Biochemist: The target is the quinol monooxygenase YgiN from Eubacteriales, possibly just one domain of it. Where does our 79-residue minibinder sit?

Target: MIKVVAHNFVRDGCLSEFLAVVKTLVEETNSLDPGCLSYAMYQDLSDPLRVTCIEEWASEETMNSHLKSAHFRKSVEDLLPYCAKPTEASLYKKLF

Starting binder: MKLTEEEKEFFKSDAYFQSIIIAQAISLIIEKGFGPEAGKKLFRKMLSFIDEKLEEGDYKDIFEELEELVEEFEKEEEQ

Predicted structure:
Amino acid sequence: MIKVVAHNFVRDGCLSEFLAVVKTLVEETNSLDPGCLSYAMYQDLSDPLRVTCIEEWASEETMNSHLKSAHFRKSVEDLLPYCAKPTEASLYKKLF
Amino acid sequence: MKLTEEEKEFFKSDAYFQSIIIAQAISLIIEKGFGPEAGKKLFRKMLSFIDEKLEEGDYKDIFEELEELVEEFEKEEEQ
């Protein structure tokens, strides 16, 4: 099991556009990606331009398939103009 | 400075390694400040390059090669 926390830093004035793309990404990921155990977007309570994806994957293989998927890669491509800074992602192995 | 052969094998299909390479590609595009269409075009080129290297299993210099690809793209966009 792999836990992912991916922080996105949205460009000022682009929140609506960013959210529209990531809403589709969330829907497609939960629908199309085998081994997706949880995939959702969260908005930081203190900074509305910080939007975080929190994910769980059954295995490295299922996450690798997601990273190569057309829906993930198209969404990243479409998000590039709406990001102020690069996404910061951390991957975790569950200990207990 | 060099990864061991076991470490290279571990990284070939590891979701962590693929995530880091893609994150580096995104970082290079955003830091250079390409316009929206140029940035998307470059990202597609970088993904094609990444997929080719992962398929071949020859990615020991992939970060340096991505930087070179960005520099070449930059020169083409400057005309």
């Amino acid at each position: 099991m792999i836990k992912v926390v991916a922080h996105n830093f949205v460009r000022d004035g682009c929140l609506s556009e960013f959210l529209a793309v990531v809403k589709t990404l969330v829907e497609e990921t939960n629908s199309l990606d085998p081994g997706c155990l949880s995939y959702a977007m969260y908005q930081d309570l203190s900074d509305p331009l910080r939007v975080t994806c929190i994910e769980e994957w059954a295995s490295e293989e299922t996450m690798n398939s997601h990273l190569k998927s057309a829906h993930f890669r198209k969404s990243v491509e479409d998000l590039l103009p709406y990001c102020a800074k690069p996404t910061e992602a951390s991957l975790y192995k569950k200990l207990f | 400075m060099k990864l061991t052969e076991e470490e290279k094998e571990f990284f070939k299909s590891d979701a962590y390694f693929q995530s880091i390479i893609i994150a580096q590609a995104i970082s290079l595009i955003i830091e250079k400040g390409f316009g929206p269409e140029a940035g998307k075009k470059l990202f597609r080129k970088m993904l094609s390059f990444i997929d080719e290297k992962l398929e071949e299993g020859d990615y020991k210099d992939i970060f340096e090669e991505l930087e070179e690809l960005v520099e070449e793209f930059e020169k083409e966009e400057e005309q």

Structural biologist: Its second and third helices lie against a helical stretch of the target from Glu60 to Pro81, the following loop, and a strand carrying Leu91. All structures and outcomes here are predicted, and none is measured.

Biochemist: What happens when binder leucine 47 goes to isoleucine?

Structural biologist: The mutant is level with the starting design by the score, so the start remains the running best. Both side chains rest against target Arg73, which apparently tolerates either branching pattern.

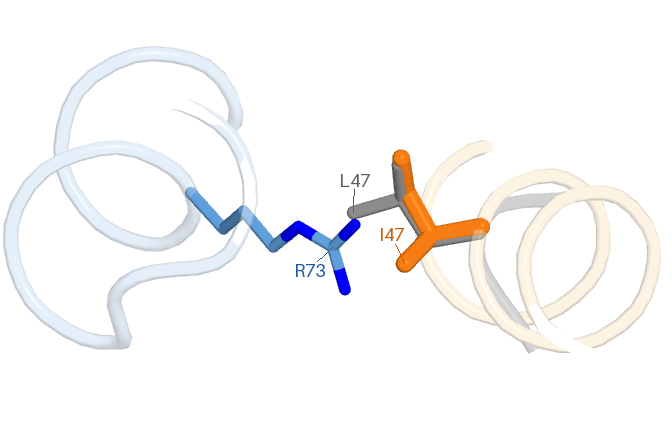
Leucine 47 to isoleucine beside target Arg73, with the old side chain gray, the new one orange and target residues blue. Here and below, any dashes link polar atoms that lie close in one sampled model; the text goes by what most predictions agree on, which may be fewer bonds.

Biochemist: And proline 36 to glycine?

Structural biologist: That is predicted to destabilize the complex. Pro36, in the binder's third helix, lies against target Pro81. Glycine makes no lasting contact and probably loosens the backbone too.

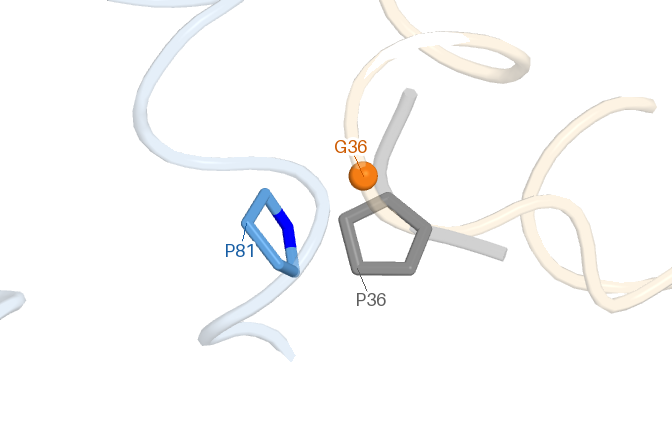
Proline 36 to glycine, with target Pro81.

Biochemist: How about arginine 44 to tyrosine?

Structural biologist: It is inferior by the score. Arg44 leans on target Glu77 and forms a salt bridge with it, which neutral tyrosine cannot do. The mutant's placement is uncertain, so its contacts are unknown.

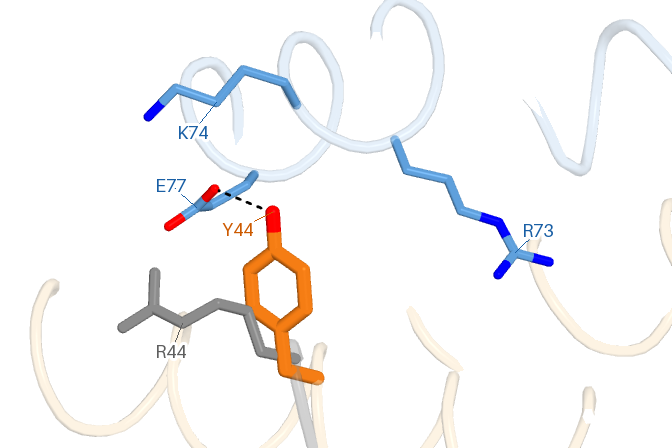
Arginine 44 to tyrosine, with target Arg73, Lys74 and Glu77.

Biochemist: Take alanine 15 to lysine, tyrosine 16 to isoleucine, phenylalanine 43 to arginine and aspartate 51 to glutamate together.

Structural biologist: They are predicted to destabilize the complex greatly, and no reliable arrangement emerges. Phe43 had nestled among target Val76, Glu77 and Leu80. A charge could be costly in that largely nonpolar spot, but any of the substitutions may contribute.

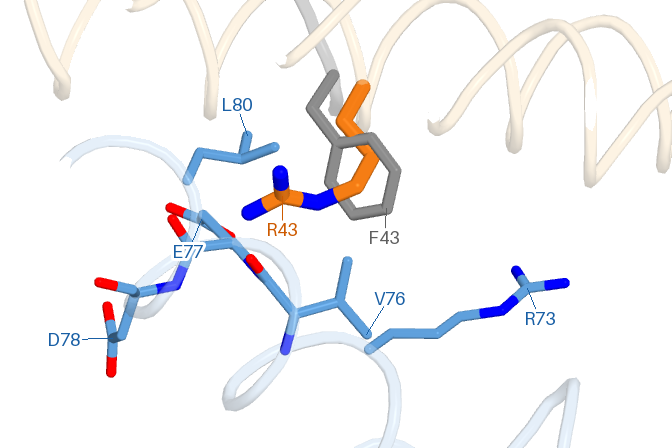
Phenylalanine 43 to arginine, overlaid on the earlier design's pose, with target Arg73, Val76, Glu77, Asp78 and Leu80.

Biochemist: What about alanine 15 to methionine, isoleucine 30 to leucine, glutamate 31 to lysine and phenylalanine 43 to leucine?

Structural biologist: This mutant is far inferior by the score, again without a trustworthy placement. Ala15 had sat against target Glu60 and Met63, where methionine may be cramped, and leucine may underfill Phe43's space. The causes cannot be separated.

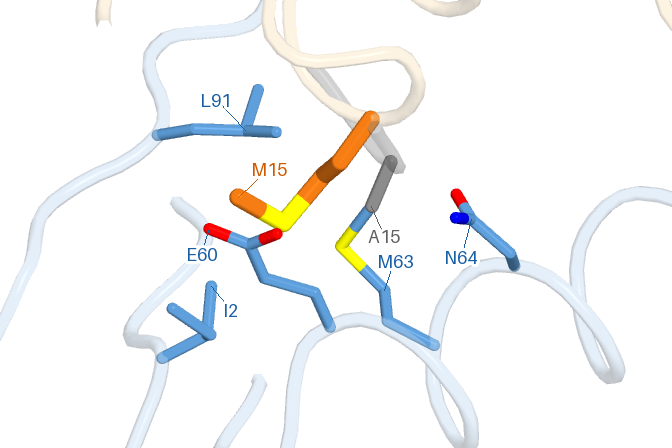
Alanine 15 to methionine, with target Ile2, Glu60, Met63, Asn64 and Leu91.

Biochemist: Suppose arginine 44 goes to glycine.

Structural biologist: The prediction is a destabilized complex. Both the packing and the salt bridge with target Glu77 disappear. Since tyrosine also fell short, the long, positive side chain seems to matter.

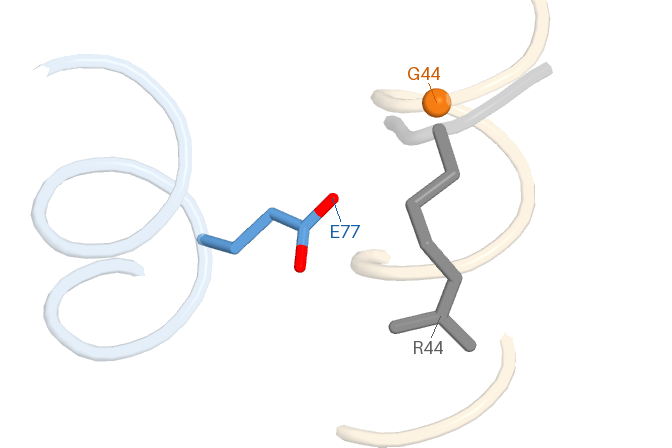
Arginine 44 to glycine, with target Glu77.

Biochemist: And alanine 15 to tyrosine?

Structural biologist: By the score, it is inferior. The ring touches target Glu60, Glu61 and Asn64, but the Met63 contact and backbone hydrogen bond to Asn64 go, and binder Ser19 leaves target Leu91. Bulk here probably displaces the second helix.

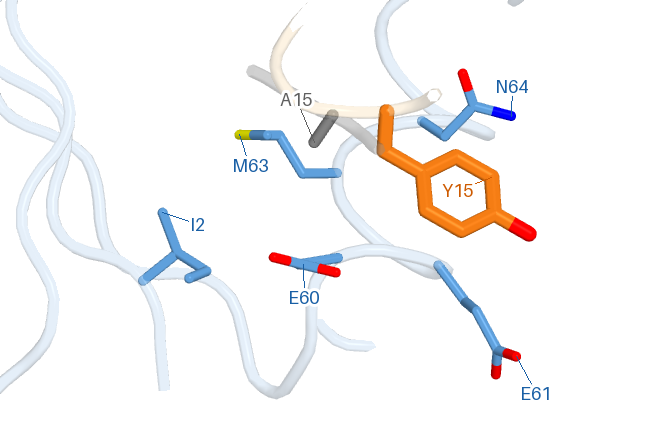
Alanine 15 to tyrosine, with target Ile2, Glu60, Glu61, Met63 and Asn64.

Biochemist: What does glycine 39 to methionine do?

Structural biologist: It is predicted to stabilize the complex and becomes the running best. Glycine only grazed target Leu80, whereas methionine reaches from the third helix onto both Leu80 and Pro81. It likely fills a nonpolar gap, and it also suits a helix better.

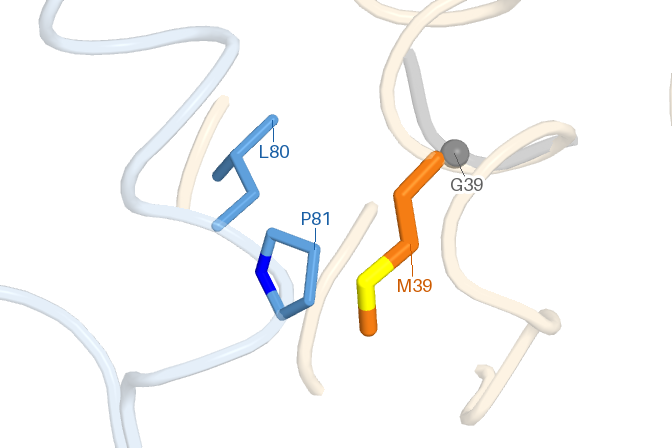
Glycine 39 to methionine, with target Leu80 and Pro81.

Biochemist: Then phenylalanine 10 to tyrosine, serine 13 to asparagine, serine 27 to proline and lysine 40 to alanine?

Structural biologist: Far inferior to the running best by the score, with no dependable pose. Alanine cannot keep Lys40's salt bridge to target Asp78, and proline may kink the second helix where Ser27 met target Pro86. Neither explanation is tested alone.

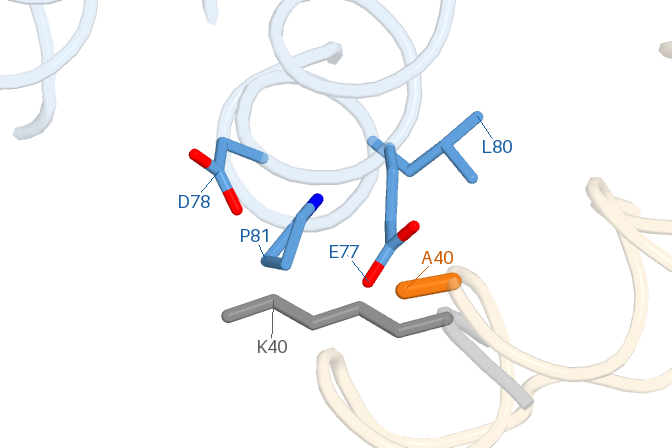
Lysine 40 to alanine, overlaid on the earlier design's pose, with target Glu77, Asp78, Leu80 and Pro81.

Biochemist: How does isoleucine 30 to valine fare?

Structural biologist: Predicted stability is about unchanged, and the running best stays. The shorter valine keeps target Lys85 and Pro86 but misses Leu80, while binder Glu31 settles against Pro86, perhaps compensating.

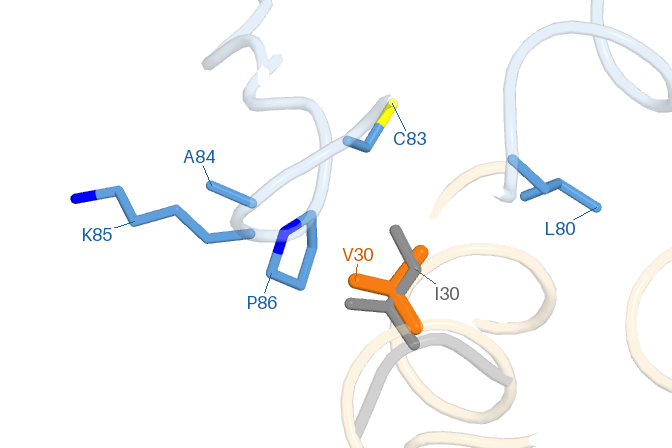
Isoleucine 30 to valine, with target Leu80, Cys83, Ala84, Lys85 and Pro86.

Biochemist: Consider isoleucine 26 to arginine, proline 36 to isoleucine, methionine 39 to serine and leucine 47 to phenylalanine.

Structural biologist: A large destabilization is predicted. Arg26 gives up target Val76 and Leu80 for Thr87, and Ser39 scarcely reaches Leu80. Ile36 keeps Pro81 and Phe47 adds Val76, but other contacts along the binder's second helix vanish. Uncovering the nonpolar patch is a plausible cause.

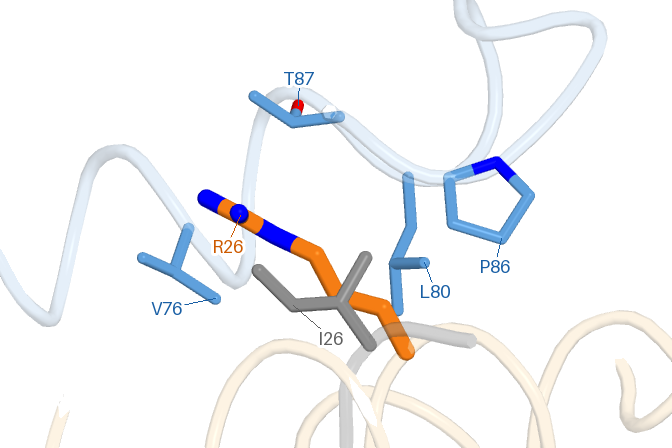
Isoleucine 26 to arginine, with target Val76, Leu80, Pro86 and Thr87.

Biochemist: And proline 36 to tryptophan?

Structural biologist: The score rates it inferior. Tryptophan keeps target Pro81 and adds Tyr82, so contacts alone don't explain this. Taken with glycine, it suggests that proline's rigid ring helps shape this end of the helix.

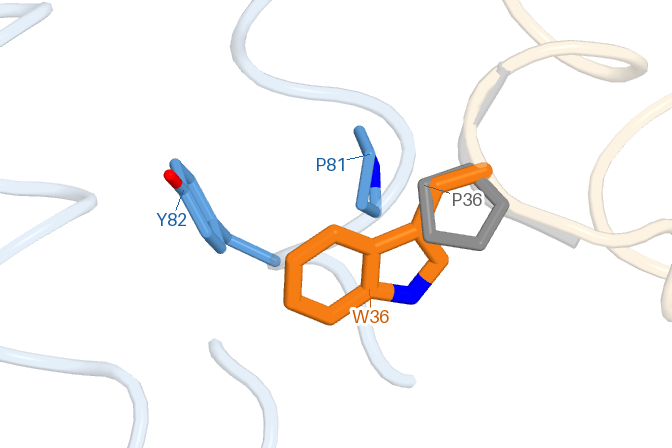
Proline 36 to tryptophan, with target Pro81 and Tyr82.

Biochemist: What about aspartate 51 to asparagine?

Structural biologist: It destabilizes the predicted complex. The salt bridge from the third helix to target Arg73 becomes a neutral hydrogen bond. The side chains are nearly the same shape, so the missing charge is probably responsible.

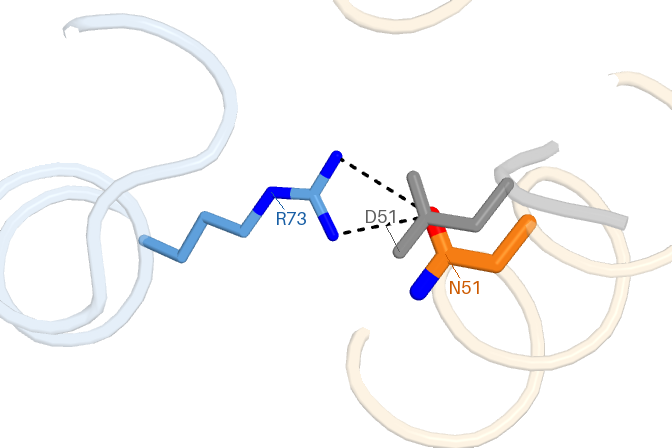
Aspartate 51 to asparagine, with target Arg73.

Biochemist: And alanine 23 to leucine?

Structural biologist: Superior by the score, and the new running best. Alanine had no persistent partner, while leucine extends from the second helix to target Thr87 and Ala89. That nonpolar packing seems to outweigh binder Gln18 slipping away from target Leu67 and Lys68.

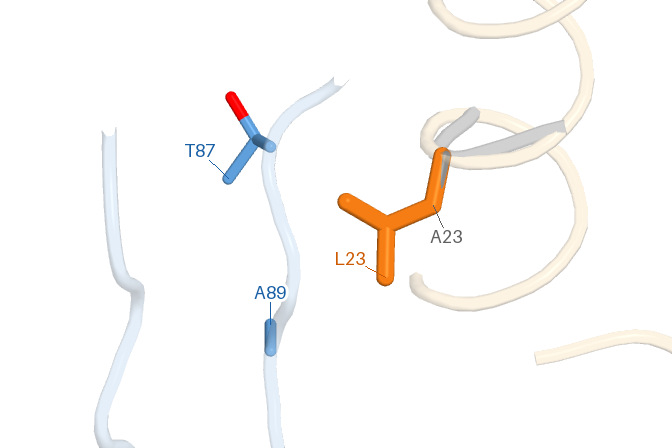
Alanine 23 to leucine, with target Thr87 and Ala89.

Biochemist: What follows from glutamine 18 to arginine, serine 19 to phenylalanine, isoleucine 30 to valine and leucine 47 to methionine?

Structural biologist: The set is predicted to stabilize the complex, and all four carry forward. Arg18 hydrogen-bonds to target Asn64 and lies along Leu67 and Lys68, despite nearby positive charges. Phe19 covers target Ala89, Ser90 and Leu91, where serine met only Leu91. Val30 again misses Leu80, and Met47 keeps Arg73. Binder Glu7 gains a salt bridge to target Lys93, though Ala15 and Leu23 shed some contacts. Broader packing may explain the gain, but no single substitution can be credited.

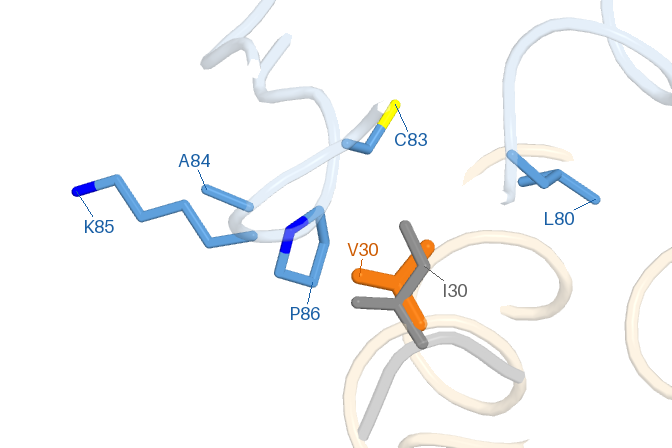
Isoleucine 30 to valine, with target Leu80, Cys83, Ala84, Lys85 and Pro86.

Biochemist: Take aspartate 14 to glutamate, arginine 18 to tyrosine, proline 36 to alanine and arginine 44 to tyrosine.

Structural biologist: That mutant is inferior by the score. Tyr18 trades the hydrogen bond to target Asn64 for one to Arg73, Ala36 keeps Pro81, and Glu14 finds no partner. The salt bridges to target Glu77 and Lys93 are gone. Tyr44 was unfavorable alone, so it probably contributes.

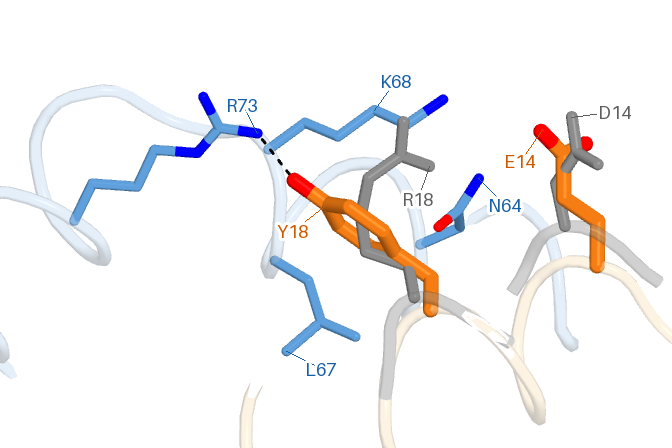
Arginine 18 to tyrosine and aspartate 14 to glutamate, with target Asn64, Leu67, Lys68 and Arg73.

Biochemist: What about lysine 12 to glutamate?

Structural biologist: The score is much the same, so Lys12 stays. Neither side chain at this first-helix position holds on to the target, which probably explains why reversing the charge matters little.

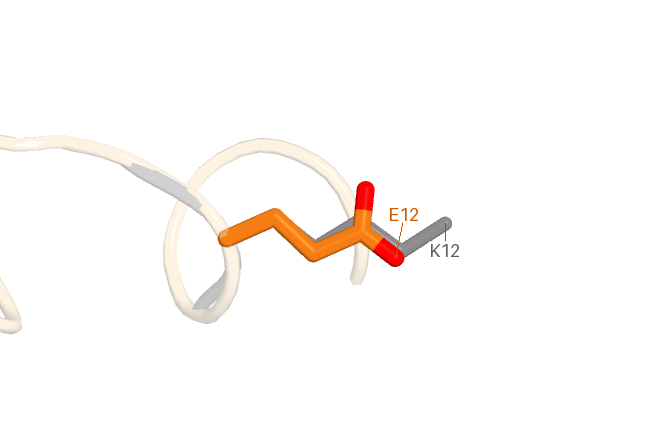
Lysine 12 to glutamate, with no target residue near enough to draw.

Biochemist: And glutamate 7 to aspartate, alanine 15 to glycine, tyrosine 16 to lysine and isoleucine 26 to methionine?

Structural biologist: Predicted stability barely shifts, and none is adopted. Asp7 loses target Lys93, Gly15 only brushes the surface, and binder Phe10 loses contacts. Meanwhile Lys16 forms a salt bridge with target Glu60, and Met26 keeps Val76 and Leu80. Gains and losses may cancel.

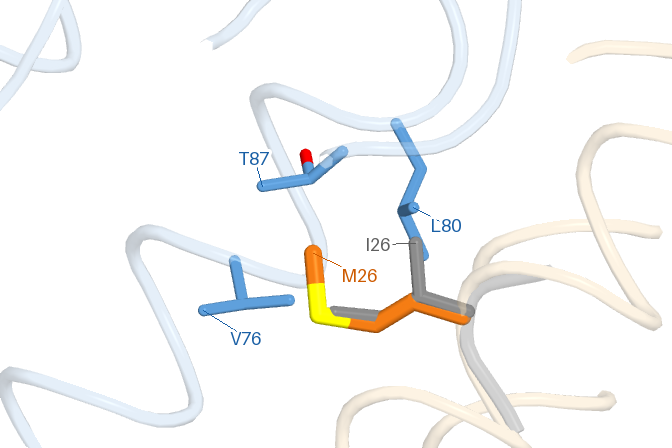
Isoleucine 26 to methionine, with target Val76, Leu80 and Thr87.

Biochemist: Which design is best overall?

Structural biologist: The one with Arg18, Phe19, Leu23, Val30, Met39 and Met47. It is far superior to the start by the score, and its interface is predicted with confidence.

Final binder: MKLTEEEKEFFKSDAYFRFIIILQAISLIVEKGFGPEAMKKLFRKMMSFIDEKLEEGDYKDIFEELEELVEEFEKEEEQ

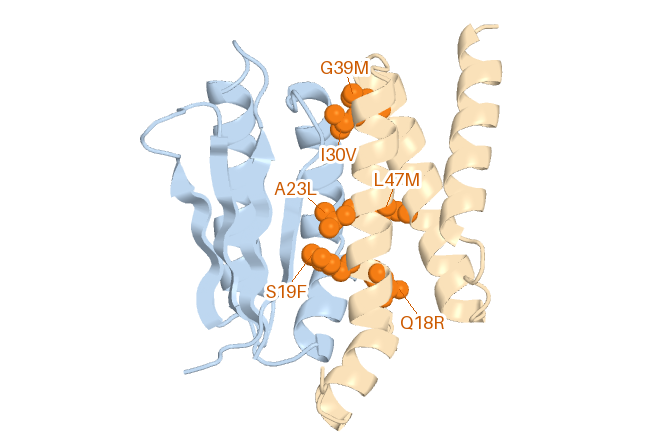
The whole final complex, with the target pale blue, the binder pale orange and side chains that differ from the start as orange spheres.

Biochemist: So what does this target want from a binder?

Structural biologist: The predictions favor a nonpolar core with complementary charges around it. Binder Ile26, Met39 and Phe43 cover the patch around target Leu80, while Leu23 and Phe19 meet the strand at Ala89. The larger side chains at 23 and 39 each helped alone, whereas Phe19 and Arg18 are supported only as part of a group.

At the edges, the predictions favor binder Arg44 opposite target Glu77 and Asp51 opposite Arg73. The Lys40 pairing with target Asp78 is also present, though untested alone. Binder position 36 prefers proline, 15 suits a small residue, and 30 and 47 accept modest aliphatic changes. The predictions argue against bulk at 15, replacing Pro36, removing the charge at 44 or 51 and, less certainly, putting polar or charged side chains into the core.